User: The target is a FeoA family protein from Hippea.

Target sequence: MKLTNGEVGKSYIVASIDGGCIAKDRILKLGIIPGSTITIKRKAPLRGPFMVEVNGSDVVLGRGIASKIAIVEIK

Starting antibody Fv, with each chain numbered sequentially: VH: EVQLVESGGGLVQPGGSLRLSCAASGFTFSNYAIHWVRQAPGKGLEWVASIKPRYGTTYYADSVKGRFTISADTSKNTAYLQMNSLRAEDTAVYYCARLFGGPLLDYWGQGTLVTVSS VL: DIQMTQSPSSLSASVGDRVTITCRASQSGIGFAAWYQQKPGKAPKLLIYSNDYLQSGVPSRFSGSRSGTDFTLTISSLQPEDFATYYCQQYNPNSPTFGQGTKVEIK

Folding the sequences together gives this model.
Amino acid sequence: MKLTNGEVGKSYIVASIDGGCIAKDRILKLGIIPGSTITIKRKAPLRGPFMVEVNGSDVVLGRGIASKIAIVEIK
Amino acid sequence: EVQLVESGGGLVQPGGSLRLSCAASGFTFSNYAIHWVRQAPGKGLEWVASIKPRYGTTYYADSVKGRFTISADTSKNTAYLQMNSLRAEDTAVYYCARLFGGPLLDYWGQGTLVTVSS
Amino acid sequence: DIQMTQSPSSLSASVGDRVTITCRASQSGIGFAAWYQQKPGKAPKLLIYSNDYLQSGVPSRFSGSRSGTDFTLTISSLQPEDFATYYCQQYNPNSPTFGQGTKVEIK
Repeated sequence: MKLTNGEVGKSYIVASIDGGCIAKDRILKLGIIPGSTITIKRKAPLRGPFMVEVNGSDVVLGRGIASKIAIVEIK
Repeated sequence: EVQLVESGGGLVQPGGSLRLSCAASGFTFSNYAIHWVRQAPGKGLEWVASIKPRYGTTYYADSVKGRFTISADTSKNTAYLQMNSLRAEDTAVYYCARLFGGPLLDYWGQGTLVTVSS
Repeated sequence: DIQMTQSPSSLSASVGDRVTITCRASQSGIGFAAWYQQKPGKAPKLLIYSNDYLQSGVPSRFSGSRSGTDFTLTISSLQPEDFATYYCQQYNPNSPTFGQGTKVEIK
């Protein structure tokens, strides 16, 4: 499933990063790689951006970037 | 330039205490978890503890729970490892390292030696 | 917890040899590993992450792969500077877990 389908308050494992080289590079520079643990902290209303935790800090992701991040449940 | 420098290692008797420091520079300290990883002489790498400085969240390996305390001072860009009730098996080089991309440790310090011996 | 078993524990090789090091996970749940190089007296250096992504500045003779619970580091043509100890690290949601290391020595 995609990060955009994740639940607030849950943690996931990044399974893959979709999209072209530019999108992958942007996501990698945010410290998001296949195997990362990513926690959804907030979803802005009206299909707005996501706030997630990676690397021990909060990062804001636009829905375009978030839709390119495939996730699986940890358990 | 990302840099991590450990200090505070030395010789200590069993049952003693020691405090290690990890001074960070070249990145926004509060944006990254900091890990301590140790290596006993001639042995492999063992994760010890981690902290998320922004939240103060801490994690410990079972082998050190109740004896070691990790902390951070974001105003000094420094993480600490307070080691109490030291045992001979705690003898190791202690590295601090920066978390990147989940569990990855992309930058490491040069290490500080802790020797626990009578 | 998931344990990582590295093999071999040591090997002897000549410059130009193809070298393969394997880590086996005790369970199939994690799916990702990283590889570190460590030279005597130095801190570990990240080589490969997410199974097969090459860290910036690492020579292309290093590569990684996964097959099931087996994670593999390959050096296609060993160079003098590659004599070192190599560690795998499995992505563990609770705590990082390292393999016990593989020492690569001159034959």

All structures and binding outcomes here are computed estimates, untested by experiment.

My first statement is that mutating VH lysine 52 to leucine would impair recognition of the target. True?

Advisor: True, predicted recognition is greatly impaired. VH Lys52, in CDR-H2, forms a salt bridge with target Glu53 and rests against target Gly56. Leucine cannot pair with that charge, which may explain why no reliable binding arrangement emerges. The starting sequence remains the working design.

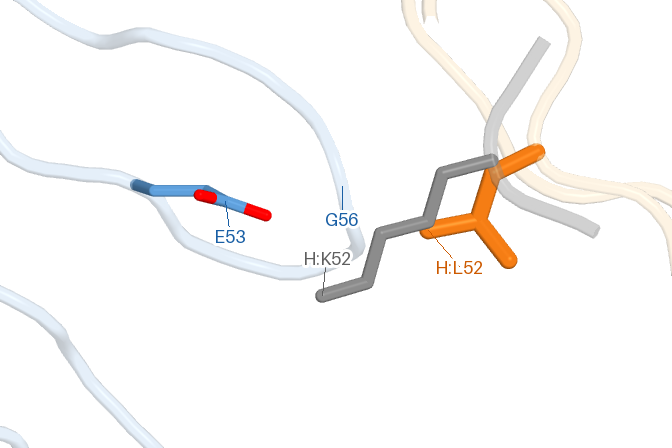
VH lysine 52 to leucine near target Glu53 and Gly56, with the old side chain gray, the new one orange and target residues blue. Dashes in these pictures mark polar contacts in a single prediction; the discussion ignores those that don't recur across predictions.

User: What is your best estimate of how VH leucine 99 to glutamate, with VH glycine 101 to tryptophan, affects binding?

Advisor: It weakens binding sharply, by this estimate. Both CDR-H3 positions meet target Asn55, Leu99 by packing and Gly101 through a backbone hydrogen bond. The mutant cannot be placed with confidence. Added charge or bulk could be responsible, and neither mutation is kept.

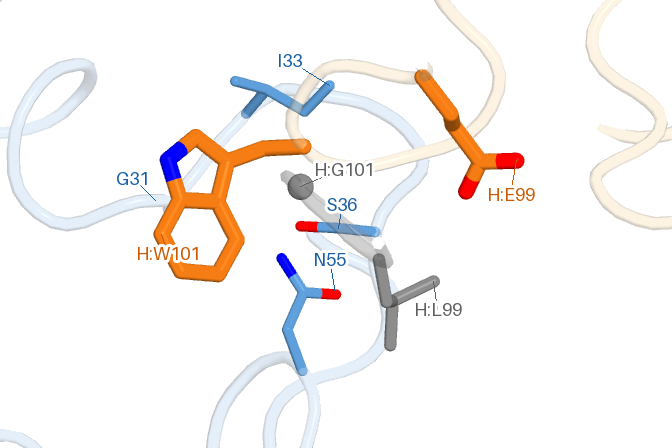
VH leucine 99 to glutamate and glycine 101 to tryptophan, with target Gly31, Ile33, Ser36 and Asn55.

User: Is the antibody a worse binder than the working design after VH glycine 102 to serine?

Advisor: No, it is predicted to bind far better. The backbone hydrogen bond from this CDR-H3 position moves from target Asn55 to the backbone of target Thr37. VH Tyr32 now contacts target Asn55, VH Phe100 reaches target Leu30, and the VH Ser30 backbone replaces VH Asn31 in bonding to target Ser57. Serine, being less flexible than glycine, may settle the loop into a better fit. This becomes the working design.

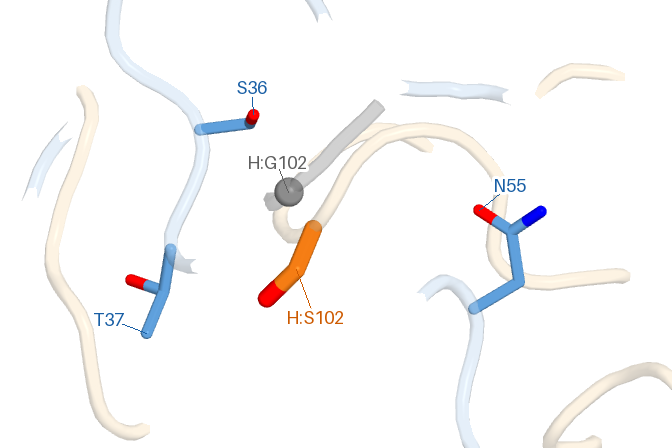
VH glycine 102 to serine, with target Ser36, Thr37 and Asn55.

User: Indicate whether VH lysine 52 to threonine, with VH leucine 99 to histidine, raises, lowers or preserves binding.

Advisor: It lowers predicted binding greatly. The mutations replace the salt-bridge partner of target Glu53 and the leucine against target Asn55, and no dependable complex results. Losing the charge pair is a plausible cause, though histidine may contribute. Both are dropped.

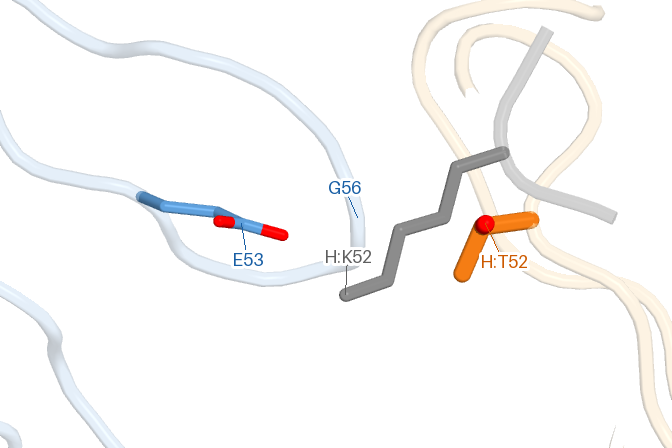
VH lysine 52 to threonine, with target Glu53 and Gly56.

User: Which direction does binding move with VL phenylalanine 32 to tyrosine?

Advisor: Steeply downward, in the prediction. Either CDR-L1 ring lies against target Pro34 and Gly35, and tyrosine adds a hydrogen bond to the backbone of target Ala15. However, VH Ser30 loses its bond to target Ser57, and VH Phe100 leaves target Leu30. Accommodating the hydroxyl may shift the wider interface. Phenylalanine stays.

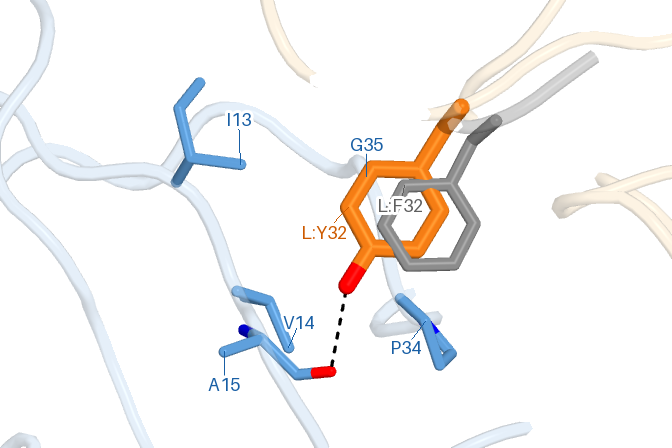
VL phenylalanine 32 to tyrosine, with target Ile13, Val14, Ala15, Pro34 and Gly35.

User: VH leucine 99 to glutamine, with VL phenylalanine 32 to tryptophan, would impair recognition. True?

Advisor: Not true; recognition is expected to improve. VH Gln99 still contacts target Asn55, while the larger VL Trp32 covers target Pro34 and Gly35 and extends to Ile13. VH Ser102 gains packing and a backbone hydrogen bond with target Ser36, VH Phe100 trades target Leu30 for Ile33, and VL Ile30 leaves target Gly35. Broader nonpolar coverage and a polar neighbor for Asn55 could both help, but their effects are not separated. Both enter the working design.

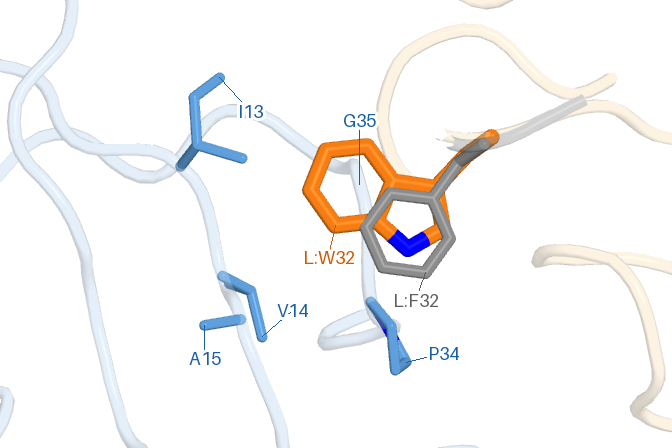
VL phenylalanine 32 to tryptophan, with target Ile13, Val14, Ala15, Pro34 and Gly35.

User: Would you estimate that VL tyrosine 49 to lysine, with VL tyrosine 91 to asparagine, strengthens, weakens or preserves binding?

Advisor: It weakens binding greatly, by this estimate. Framework residue VL Lys49 retains the contact with target Ile33, but Asn91 in CDR-L3 only grazes target Pro34 and Gly35, where tyrosine sat against Gly35. VH Ser30, Tyr55 and Gln99 also lose contacts with target Ser57, Asp58 and Asn55, respectively. Charged or small polar side chains probably suit this nonpolar patch poorly. Both tyrosines stay.

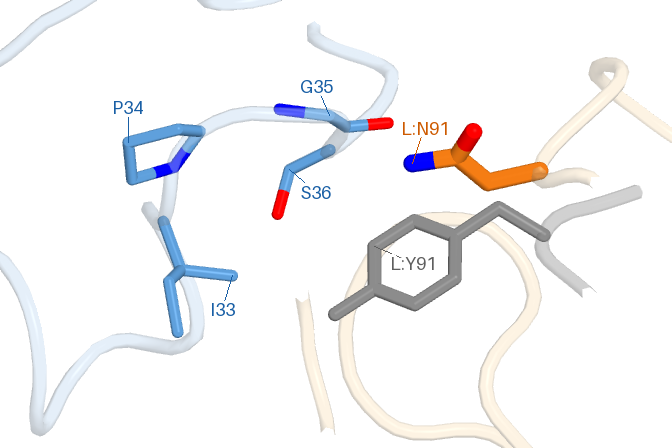
VL tyrosine 91 to asparagine, with target Ile33, Pro34, Gly35 and Ser36.

User: Does VH lysine 52 to arginine make a worse binder than the working design?

Advisor: Yes, it is predicted to bind far worse. Arginine keeps the salt bridge to target Glu53 and the contact with Gly56, but brings its positive charge close to target Lys41. Nearby VH Tyr55 loses its packing against target Glu53 and Ser57 and its bond to the target Asp58 backbone. Repulsion and extra bulk are likely causes, so positive charge alone seems insufficient. Lysine stays.

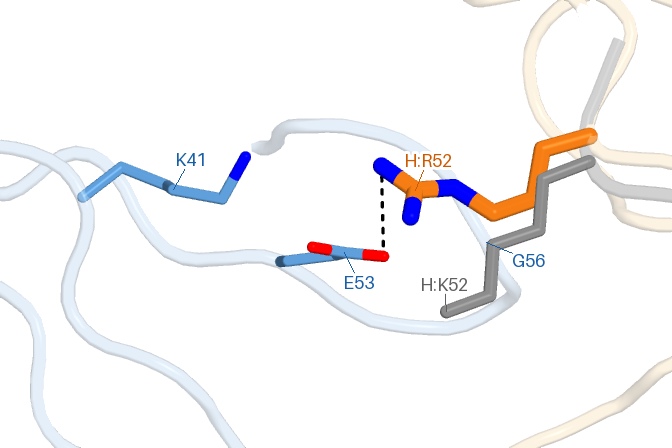
VH lysine 52 to arginine, with target Lys41, Glu53 and Gly56.

User: Indicate whether VH tyrosine 32 to histidine raises, lowers or preserves binding.

Advisor: It roughly preserves it, as modeled. Either ring at this CDR-H1 position leans on target Asn55, suggesting that the tyrosine hydroxyl is dispensable. The working design keeps tyrosine.

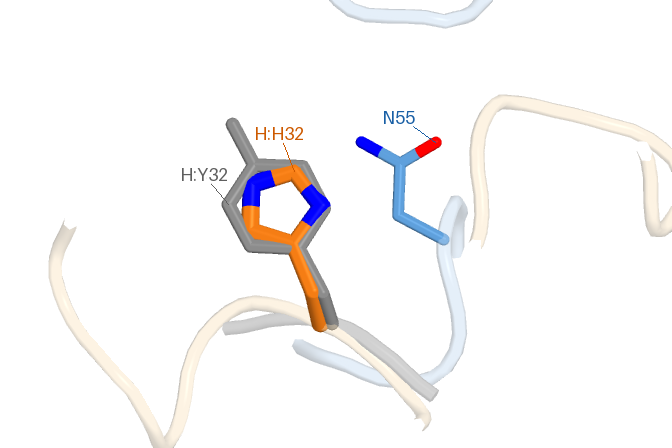
VH tyrosine 32 to histidine, with target Asn55.

User: Which way does binding move with VH lysine 52 to asparagine plus VH leucine 104 to tryptophan?

Advisor: Far downward, by prediction. Asparagine cannot replace the salt bridge to target Glu53, and tryptophan may crowd the spot where CDR-H3 Leu104 meets target Ile33. The modeled placement is too uncertain to assign new contacts, and neither mutation is retained.

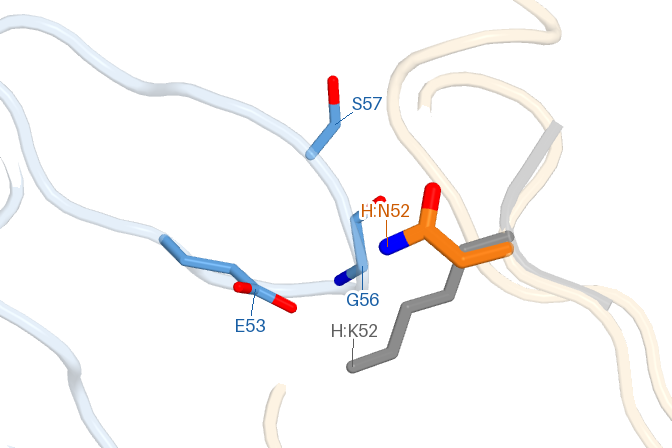
VH lysine 52 to asparagine, overlaid on the earlier design's pose, with target Glu53, Gly56 and Ser57.

User: VH serine 30 to threonine would impair recognition. True?

Advisor: Not true; predicted recognition stays about steady. This CDR-H1 residue bonds to target Ser57 through its backbone, which threonine also does, so the extra methyl group appears to matter little. Serine stays.

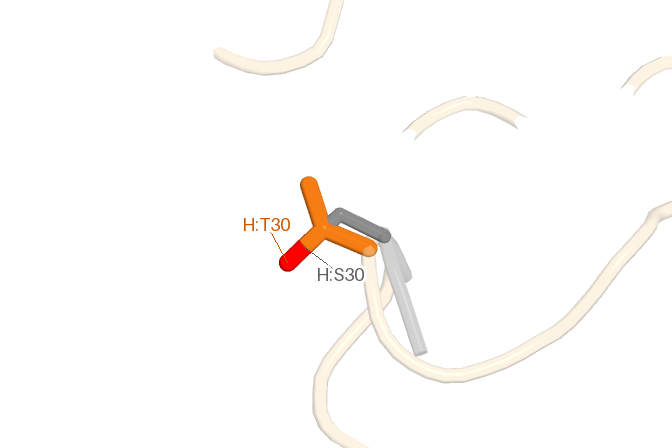
VH serine 30 to threonine, with no target residue close enough to be drawn.

User: Could you estimate whether VH asparagine 31 to lysine strengthens, weakens or preserves binding?

Advisor: It preserves it, by this estimate. Both residues at this CDR-H1 position only brush target Val54, Asn55 and Ser57, which may explain the tolerance. VH Ser102 loses packing against target Thr37 at no evident cost. The working design is unchanged.

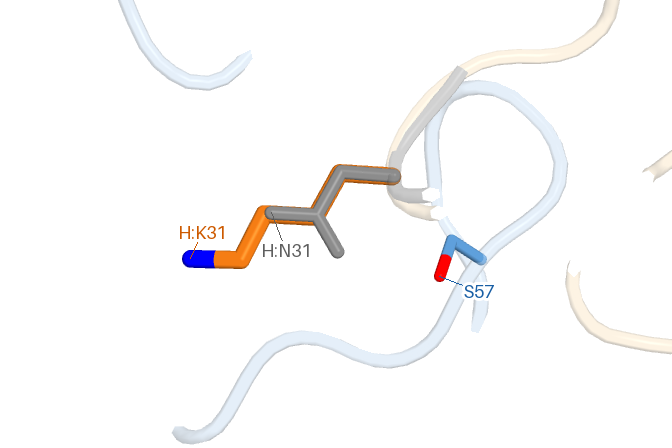
VH asparagine 31 to lysine, with target Ser57.

User: Is binding worse than the working design's if VH asparagine 31 to lysine comes with VL proline 93 to arginine?

Advisor: No, it is expected to be about the same. VH Lys31 remains peripheral. In CDR-L3, Pro93 skims target Thr37, and arginine makes only glancing contact with target Thr37 and Ile74. Neither mutation forms a firm interaction, and the pair is not adopted.

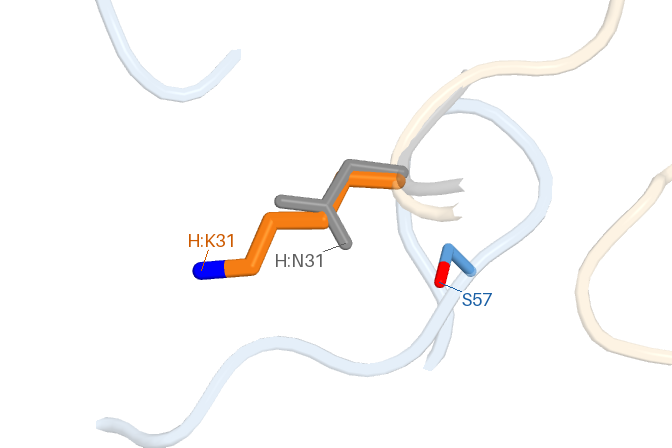
VH asparagine 31 to lysine in the paired design, with target Ser57.

User: Indicate the effect on binding of combining VH asparagine 31 to lysine, VH proline 103 to serine and VL tyrosine 91 to isoleucine.

Advisor: It raises predicted binding. The direct contacts hardly explain why: VH Lys31 stays marginal, VH position 103 has no consistent target contact before or after, and VL Ile91 meets target Gly35 as tyrosine did. Nearby, however, VH Gly101 gains a backbone-to-backbone hydrogen bond with target Asn55, and VH Ser102 adds a hydrogen bond to target Ser36.

Removing proline's constraint or reshaping VL position 91 may let CDR-H3 sit better. Lysine alone makes little difference, but no single mutation can be credited. All three join the working design.

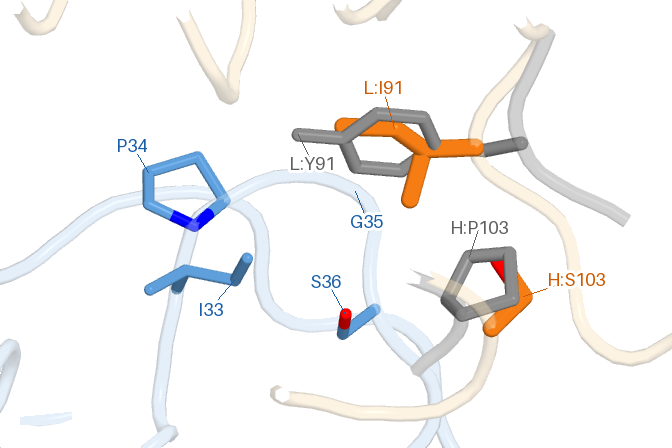
VL tyrosine 91 to isoleucine and VH proline 103 to serine, with target Ile33, Pro34, Gly35 and Ser36.

User: Which direction does binding move with VH lysine 31 to threonine and VH serine 102 to glycine?

Advisor: Sharply downward, as computed. VH Ser102 packs and hydrogen-bonds with target Ser36 and Thr37, whereas glycine makes only faint contacts. The VH Thr31 backbone takes over the bond to target Ser57 from VH Ser30, and VH Phe100 reaches target Lys29, but VH Tyr32 and Ala33 lose their hold on target Asn55. Losing serine seems the likelier cause, though threonine may contribute. Neither mutation is kept.

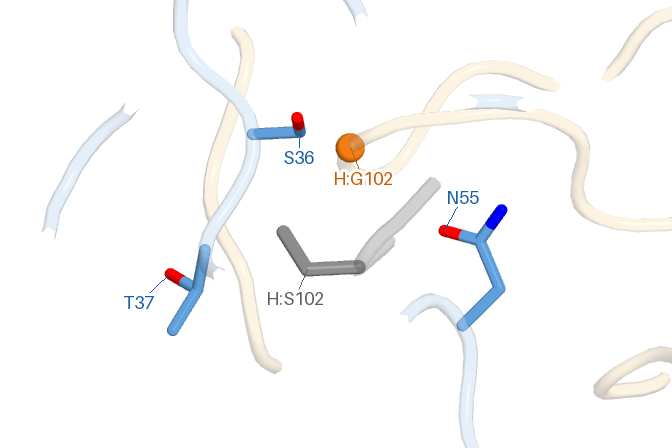
VH serine 102 to glycine, with target Ser36, Thr37 and Asn55.

User: VH lysine 31 to serine, VH serine 102 to glycine and VL isoleucine 91 to leucine would together impair recognition. True?

Advisor: True, predicted recognition is impaired. VH Ser31 stays peripheral and VL Leu91 keeps the contact with target Gly35, but VH Gly102 scarcely reaches target Ser36 and Thr37. VH Gly101 also loses its bond to the target Asn55 backbone, while VH Tyr55 gains contact with target Gly56. The missing serine interactions again offer a plausible explanation. The working design stands.

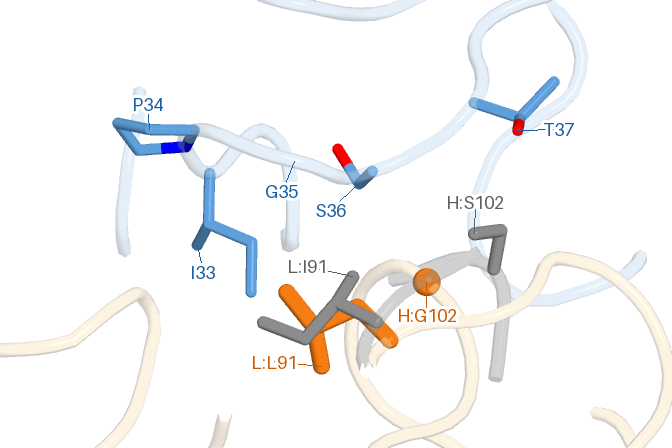
VH serine 102 to glycine and VL isoleucine 91 to leucine, with target Ile33, Pro34, Gly35, Ser36 and Thr37.

User: Which design is best overall?

Advisor: The current working design, which has a confidently modeled interface and is predicted to bind far better than the start. Its new residues are VH Lys31, Gln99, Ser102 and Ser103, and VL Trp32 and Ile91.

Final sequence: VH: EVQLVESGGGLVQPGGSLRLSCAASGFTFSKYAIHWVRQAPGKGLEWVASIKPRYGTTYYADSVKGRFTISADTSKNTAYLQMNSLRAEDTAVYYCARQFGSSLLDYWGQGTLVTVSS VL: DIQMTQSPSSLSASVGDRVTITCRASQSGIGWAAWYQQKPGKAPKLLIYSNDYLQSGVPSRFSGSRSGTDFTLTISSLQPEDFATYYCQQINPNSPTFGQGTKVEIK

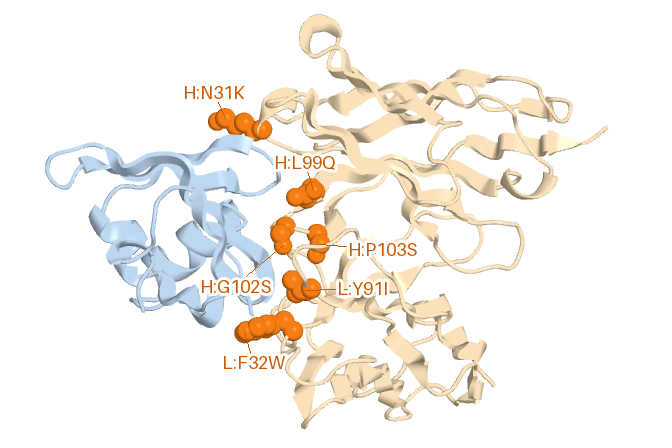
The whole final complex, with the target pale blue, the binder pale orange and side chains that differ from the start as orange spheres.

User: What does this target want from a binder?

Advisor: At the target's charged patch, the predictions favor VH Lys52 paired with Glu53, beside VH Tyr55 hydrogen-bonding to target Lys41 and Asp58 and VH Arg54 pairing with Asp58. Target Asn55 is held by the backbones of VH Ala33 and Gly101, flanked by VH Gln99 and a ring at VH 32. A small polar serine at VH 102 is favored for engaging target Ser36 and Thr37.

The target's nonpolar stretch from Ile33 to Gly35 is covered by aromatic and aliphatic side chains: VH Phe100 and Leu104, and VL Trp32, Tyr49, Tyr53 and Ile91. Support for these comes largely from modeled contacts and combined mutations. VH 30, VH 31 and VL 93 appear more tolerant.

The predictions argue against replacing VH Lys52, even with arginine, returning VH 102 to glycine, or placing tyrosine at VL 32. With less certainty about each mutation, they also disfavor added charge or bulk in CDR-H3 and trading the VL tyrosines on the nonpolar stretch for charged or small polar residues.